The binder, a nanobody, covered a mixed surface on a pyridoxamine 5'-phosphate oxidase family protein from Chloroflexota: a helical face, neighbouring strands and a loop bearing charged side chains.

Target: MAKMSVEQREAFLATVRLGLLTMLREDGGPTAVPVWFEWDGTAVRVFTGAESLKVKRLQRDPRISLLVVNNVGEPEGWVAFDGSVTIKTEGAIELAERLAERYWDMADPNYEAVLDSWRHGAANLRVLELVPEVIRTG

Starting nanobody: EVQLVESGGGLVQAGGSLRLFCAASGFTARGYEIAWLRQAPGKRREWVALIGVGGTTVYADSVKDRFTISRDNAKNTVSLQMNSLKPEDTAIYFCARLDDGPDILWGQGTQVTVSS

Structure prediction before any mutation:
């Protein structure tokens, strides 16, 4: 089991990848959903709607693991961020704009129209922010 | 099959009203944000209204106070009541399932034509 150096980890995370966000259900069982995420070298950020199940679950139990794995056809590797999230309102639309640019082809006007809906509903967006307690790699 | 199907479009005189419906199949619409968008000939698609999972509604400035988005969970539909229609509301109207995930599910669209 080879751990990544910090340089290898940062290079791995620079490629656009979905994150698998694992949360705890009320019964204590795990649940996971794919998300867009941003890593700035210190914190992981995900945006979501204020009324989403993600927010409801994380208000009850903020503990998460976010797993990022290689895409099919790439060298094998993964990074996991473990810790507790903070739910924030500030910065949410700005994060959504950065993530849309990263994950979508914004030349497509259909994606731009959806992003505009998020701008108009910006008060209903949230940032899930994690400063990891542990970063695991393999 | 997971899909959205719009209905209720048609021809209406300026000042009139129409109600559009967005029927979801293969999934429960209550669990998702649903938006209405529209596209006039030769123009870019623009957002019109959104209803969130918890029922919060948001409207584009151009339709605020004239259009109302609502959800009927028993019928698994979202509707758009359009009042005081103007010729500039003429467009194909699309519903979309939006979530904070990577995919958007689009309907096929329904034509609304407002005559002067």
């Amino acid at each position: 089991m080879a751990k990544m150096s910090v340089e290898q980890r940062e290079a791995f995370l620079a490629t656009v990848r979905l994150g698998l966000l694992t949360m705890l259900r009320e019964d204590g069982g795990p649940t996971a959903v794919p998300v867009w995420f941003e890593w700035d070298g210190t914190a992981v950020r995900v945006f979501t709607g204020a009324e989403s199940l993600k927010v409801k679950r994380l208000q009850r139990d903020p503990r998460i693991s976010l797993l990022v794995v290689n895409n099919v056809g790439e060298p094998e590797g993964w990074v996991a961020f473990d810790g507790s999230v903070t739910i924030k309102t500030e910065g949410a639309i700005e994060l959504a704009e950065r993530l849309a640019e990263r994950y979508w082809d914004m030349a497509d006007p259909n994606y731009e129209a959806v992003l505009d809906s998020w701008r108009h509903g910006a008060a209903n967006l949230r940032v899930l922010e994690l400063v990891p307690e542990v970063i695991r790699t393999g | 099959e997971v899909q959205l199907v719009e209905s209720g479009g048609g021809l209406v005189q300026a000042g009139g009203s129409l109600r559009l419906f967005c029927a979801a199949s293969g999934f429960t619409a209550r669990g998702y944000e649903i938006a209405w968008l529209r596209q006039a000939p030769g123009k870019r698609r623009e957002w019109v209204a959104l209803i969130g999972v918890g029922g919060t509604t948001v409207y584009a400035d151009s339709v605020k106070d004239r259009f109302t988005i609502s959800r009927d969970n028993a019928k698994n539909t979202v509707s758009l009541q359009m009042n005081s229609l103007k010729p500039e509301d003429t467009a194909i109207y699309f519903c979309a399932r939006l979530d904070d995930g990577p995919d958007i599910l689009w309907g096929q669209g329904t034509q609304v034509t407002v005559s002067s």

Nothing here was made or assayed; all structures and binding outcomes are predictions. Residues are numbered sequentially along each chain, not by an antibody scheme.

## Variant 1: positions 50, 54 and 59

Changing Leu50 to Ile, Gly54 to Ile and Tyr59 to Arg, all in CDR2, made predicted binding much weaker than for the starting design. Gly54 had hydrogen-bonded through its backbone to the target's Glu51, while Leu50 and Tyr59 only grazed target Ser117 and His120. The variant could not be placed reliably, and no single edit could be blamed.

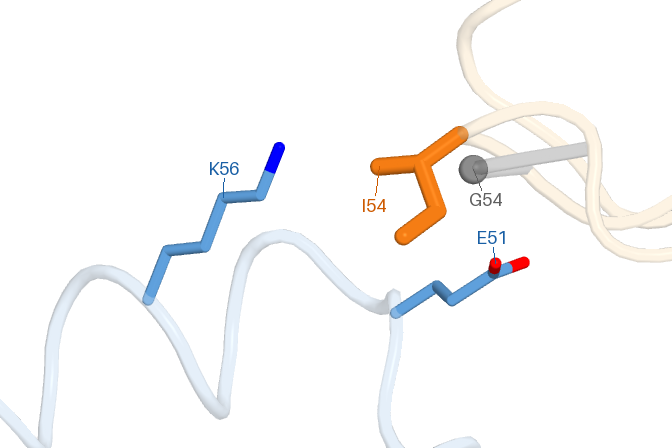
Gly54 to Ile near Glu51 and Lys56, with the old residue gray, the new one orange and target residues blue. In every panel, a dashed line is a polar contact in that particular model; the text goes by what most predictions agree on, which may be fewer bonds.

## Variant 2: position 54

Gly54 to Leu alone underperformed in silico. The complex was again too uncertain to show what became of the bond to target Glu51, and the starting design remained the incumbent.

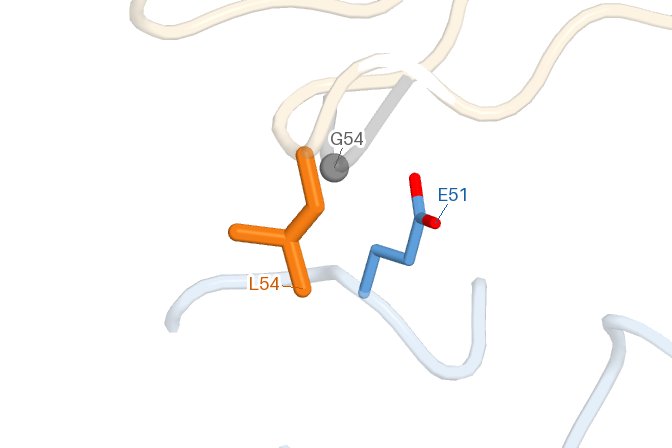
Gly54 to Leu beside target Glu51.

## Variant 3: position 98

In CDR3, Leu98 to Tyr came out ahead in the prediction and became the incumbent. Leucine had rested on the target's Val114; tyrosine kept that contact and also packed against and hydrogen-bonded to Ser117 on the same helix. This apparently outweighed the contacts lost between binder Asp100 and target Thr48, and binder Ile104 and target Tyr111.

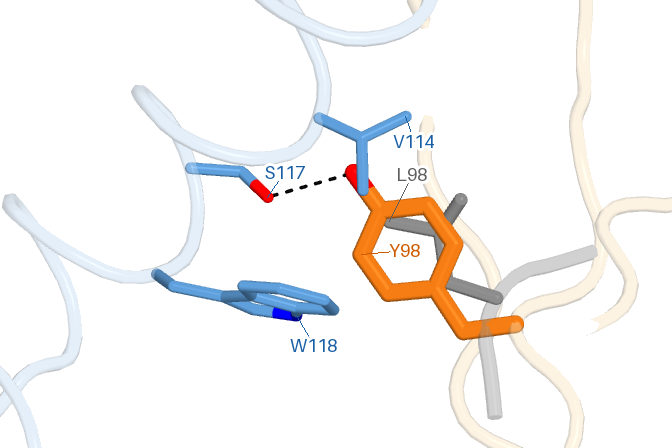
Leu98 to Tyr with target Val114, Ser117 and Trp118.

## Variant 4: position 53

With Val53 to Pro in CDR2, the nanobody was expected to be a stronger binder, and the edit was kept. Proline still lay against target Glu51 but lacked valine's backbone hydrogen bond to it, and framework Leu37 lost touch with target Ala113. The contacts did not explain the gain; proline may have stiffened the loop.

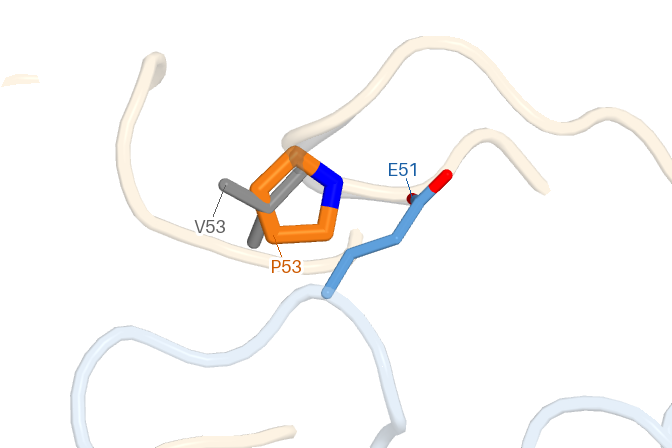
Val53 to Pro beside target Glu51.

## Variant 5: position 54

Gly54 to Leu, now alongside Pro53 and Tyr98, left predicted binding about the same. Leucine preserved the backbone bond to target Glu51 and added packing there, to no evident benefit. Glycine stayed, but the contrast with variant 2 showed that an edit's cost could depend on its background.

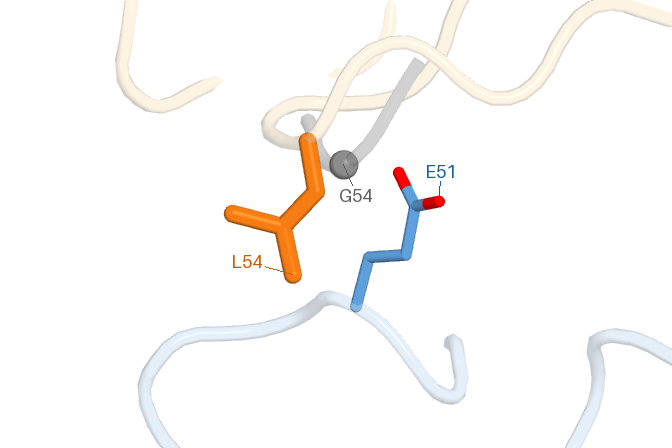
Gly54 to Leu against target Glu51.

## Variant 6: position 53

Pro53 to Ser finished level with the incumbent in the prediction, so proline remained. Serine traded packing on target Glu51 for a hydrogen bond to its backbone. Binder Leu37 regained target Ala113, while binder Pro102 left target Trp36. Proline's rigidity was evidently not the only way to suit this position.

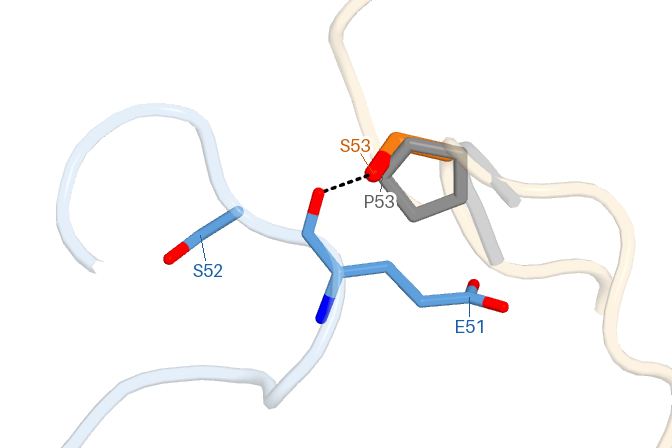
Pro53 to Ser with target Glu51 and Ser52.

## Variant 7: position 98

Tyr98 to Phe was far less likely to bind, by the model, and was dropped. The ring still met target Val114, but both the packing and the hydrogen bond at Ser117 vanished, and binder Ile104's return to target Tyr111 did not compensate. Since only a hydroxyl was removed, that group probably anchored the ring to the helix.

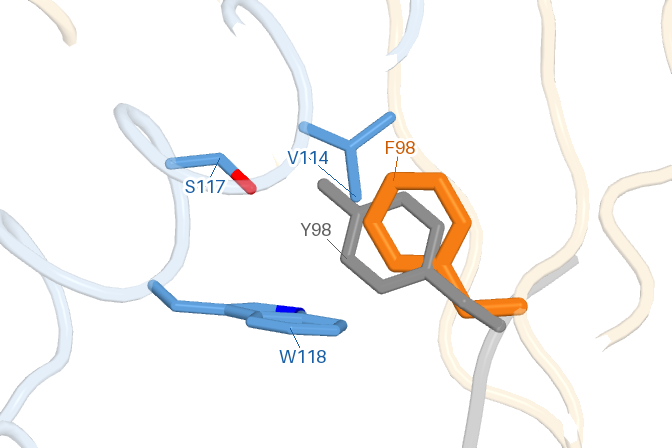
Tyr98 to Phe with target Val114, Ser117 and Trp118.

## Variant 8: position 52

Gly52 to Glu in CDR2 came out far behind in the prediction and was discarded. Glycine had only brushed target Glu51. Glutamate packed on and hydrogen-bonded to target Asn124, and binder Leu37 recovered target Ala113, but the new carboxylate sat close to that of Glu51. Repulsion likely outweighed the gains.

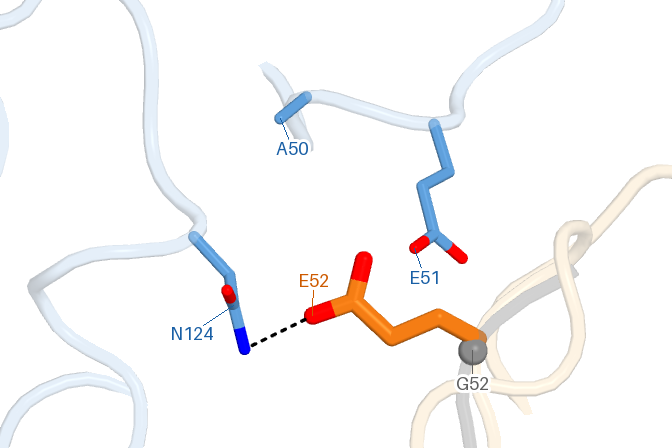
Gly52 to Glu among target Ala50, Glu51 and Asn124.

## Variant 9: position 52

Gly52 to Ala outperformed the incumbent in silico and replaced it. Alanine, like glycine, scarcely reached target Glu51, but the binder's Gly55 now formed a backbone hydrogen bond to that glutamate, and Leu37 again met target Ala113. A small, neutral methyl group may have settled the loop without bringing in charge.

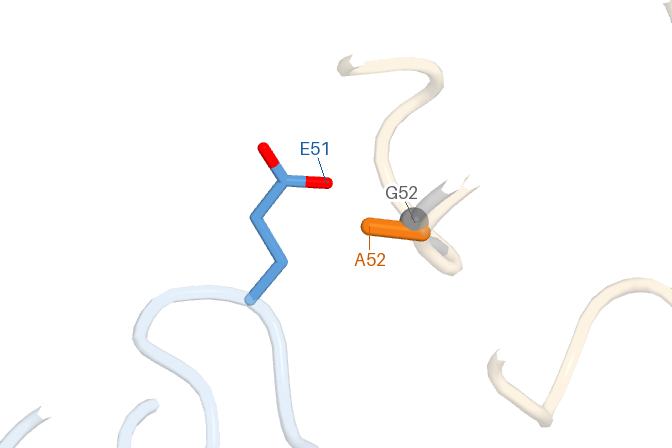
Gly52 to Ala near target Glu51.

## Variant 10: position 54

On the Ala52 background, Gly54 to Leu made no real difference to predicted binding. As in variant 5, the backbone bond to target Glu51 survived and the added packing brought no advantage, so glycine was retained.

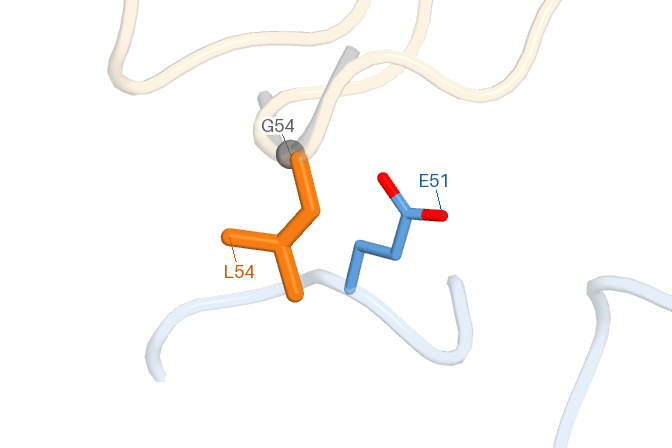
Gly54 to Leu next to target Glu51.

## Variant 11: positions 59, 98 and 100

Combining Tyr59 to Leu, Tyr98 to Trp and Asp100 to Val gave what was expected to be a much weaker binder, and none was kept. Position 59 still only skimmed target His120. Tryptophan covered target Val114 and Ser117 without tyrosine's hydrogen bond. Valine packed on target Phe47 and Thr48 but gave up Asp100's salt bridge and backbone bond to target Lys54, which paired with binder Asp99 instead. The Leu37 and Gly55 contacts also disappeared. The polar losses were plausible causes but could not be separated.

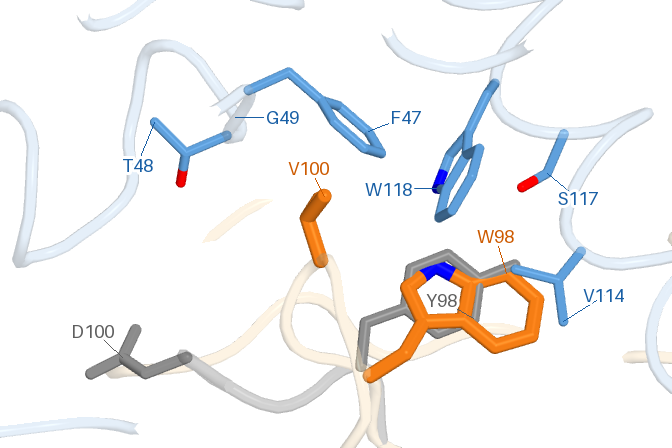
Asp100 to Val and Tyr98 to Trp, with the old binder laid onto the new pose, near target Phe47, Thr48, Val114 and Ser117.

## Variant 12: positions 30, 31 and 58

Arg30 to Ser and Gly31 to Asp in CDR1, with Val58 to Ile in CDR2, made the nanobody more likely to bind, by the model. All three were carried forward. Position 30 had no lasting target contact before or after, whereas Asp31 newly reached target Leu53. Isoleucine lay on target His120 and Gly121 as valine had, and binder Pro102 gained target Pro34. No one edit could be credited.

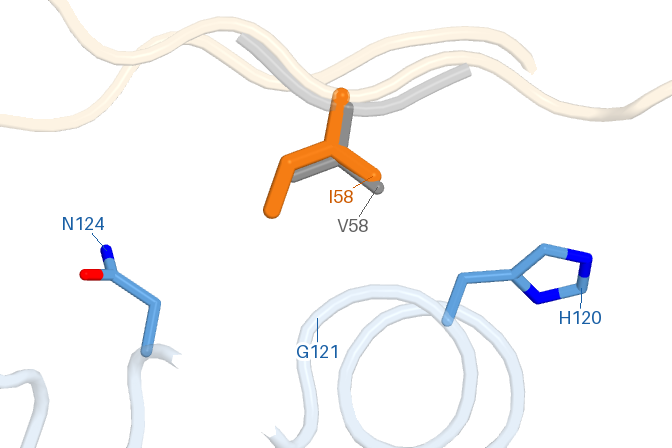
Val58 to Ile with target His120, Gly121 and Asn124.

## Variant 13: position 98

Predicted binding was weaker with Tyr98 to Trp alone, so tyrosine stayed. Tryptophan kept the packing on target Val114 and Ser117 but lost the Ser117 hydrogen bond and the contact tyrosine by then made with Trp118. Binder Asp100 and Ile104 picked up target Phe47 and Tyr111, respectively, without making up the difference. Again, aromatic bulk seemed no substitute for the hydroxyl.

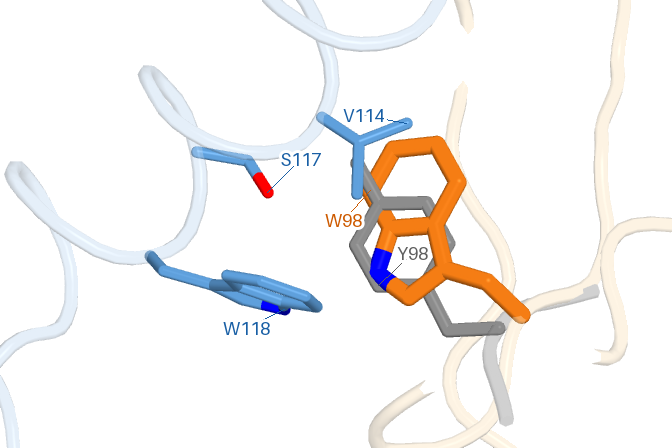
Tyr98 to Trp with target Val114, Ser117 and Trp118.

## Variant 14: position 102

Pro102 to Val in CDR3 came out ahead in the prediction and was adopted. Proline had touched target Leu18 and Pro34; valine extended this to Val35 and Trp36, its branched side chain apparently fitting the hydrophobic patch better. Binder Asp99 also gained a salt bridge to target Lys54, and Gly101 a backbone bond to target Trp104, though binder Ile104 left target Val114.

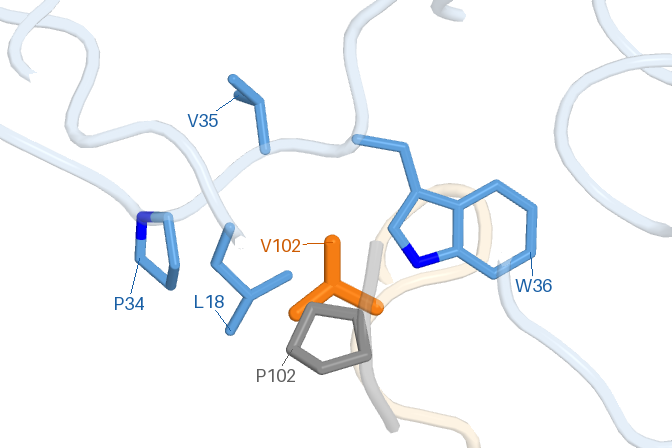
Pro102 to Val against target Leu18, Pro34, Val35 and Trp36.

## Variant 15: position 54

Gly54 to Asn underperformed badly in silico and was rejected. Asparagine packed on target Glu51, but the hydrogen bonds to it from binder positions 54, 55 and 56 were lost, as was the packing Ala52 had by then acquired. Leucine had been tolerated when the backbone bond survived, so disturbed loop geometry seemed a likelier cause than size.

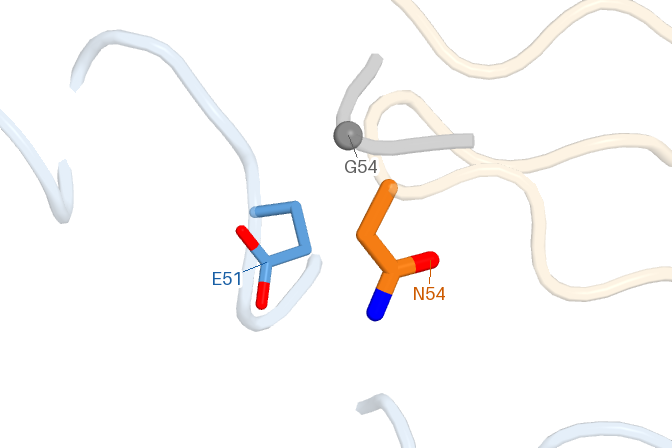
Gly54 to Asn beside target Glu51.

## Variant 16: positions 31, 52 and 101

With Asp31 to Glu, Ala52 to Asp and Gly101 to Tyr, predicted binding was far weaker, and the incumbent stood. Glu31 hardly reached target Leu53. Tyr101 exchanged the backbone bond to target Trp104 for packing on Pro34 and Val35. Asp52 lay against target Glu51, which lost its hydrogen bonds from binder Gly54, Gly55 and Thr56. This echoed the charge clash of variant 8, although the edit was not isolated.

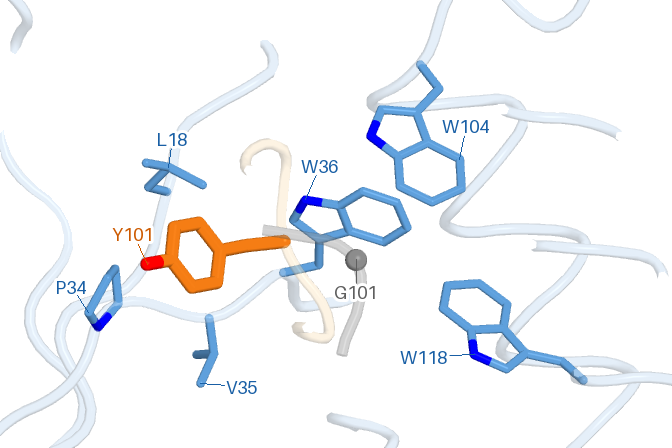
Gly101 to Tyr near target Pro34, Val35, Trp36 and Trp104.

## What the target wants

Variant 14 was the best design, with a confidently modelled interface and much stronger predicted binding than the start. It carried Ser30, Asp31, Ala52, Pro53, Ile58, Tyr98 and Val102.

Final nanobody: EVQLVESGGGLVQAGGSLRLFCAASGFTASDYEIAWLRQAPGKRREWVALIAPGGTTIYADSVKDRFTISRDNAKNTVSLQMNSLKPEDTAIYFCARYDDGVDILWGQGTQVTVSS

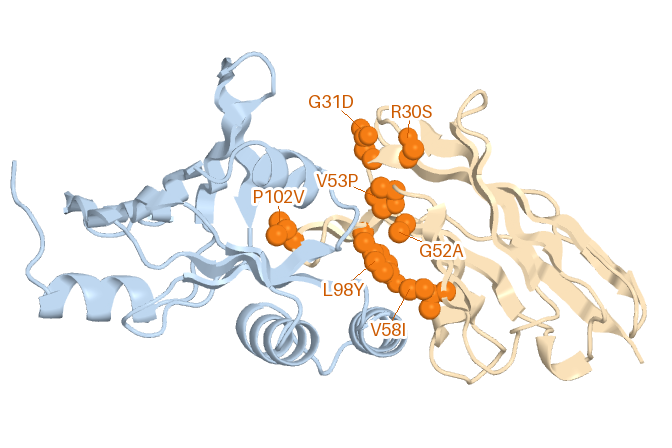
The final complex, with the target pale blue, the binder pale orange and side chains that differ from the start as orange spheres.

In CDR3, the predictions favor tyrosine at 98, packed on target Val114 and Trp118 and hydrogen-bonded to Ser117, and valine at 102 on the hydrophobic patch from Leu18 and Pro34 to Trp36. Binder Asp99 and Asp100 paired with target Lys54, though neither was tested alone. The framework's Leu37, Arg44, Arg45, Trp47 and Trp106, never edited, lined the target's helical face.

In CDR2, they favor a loop that offers target Glu51 hydrogen bonds from Gly54, Gly55 and Thr56, with a small, neutral alanine at 52 and proline or serine at 53. They disfavor an acid at 52, asparagine at 54, and aromatics at 98 that lack tyrosine's hydroxyl.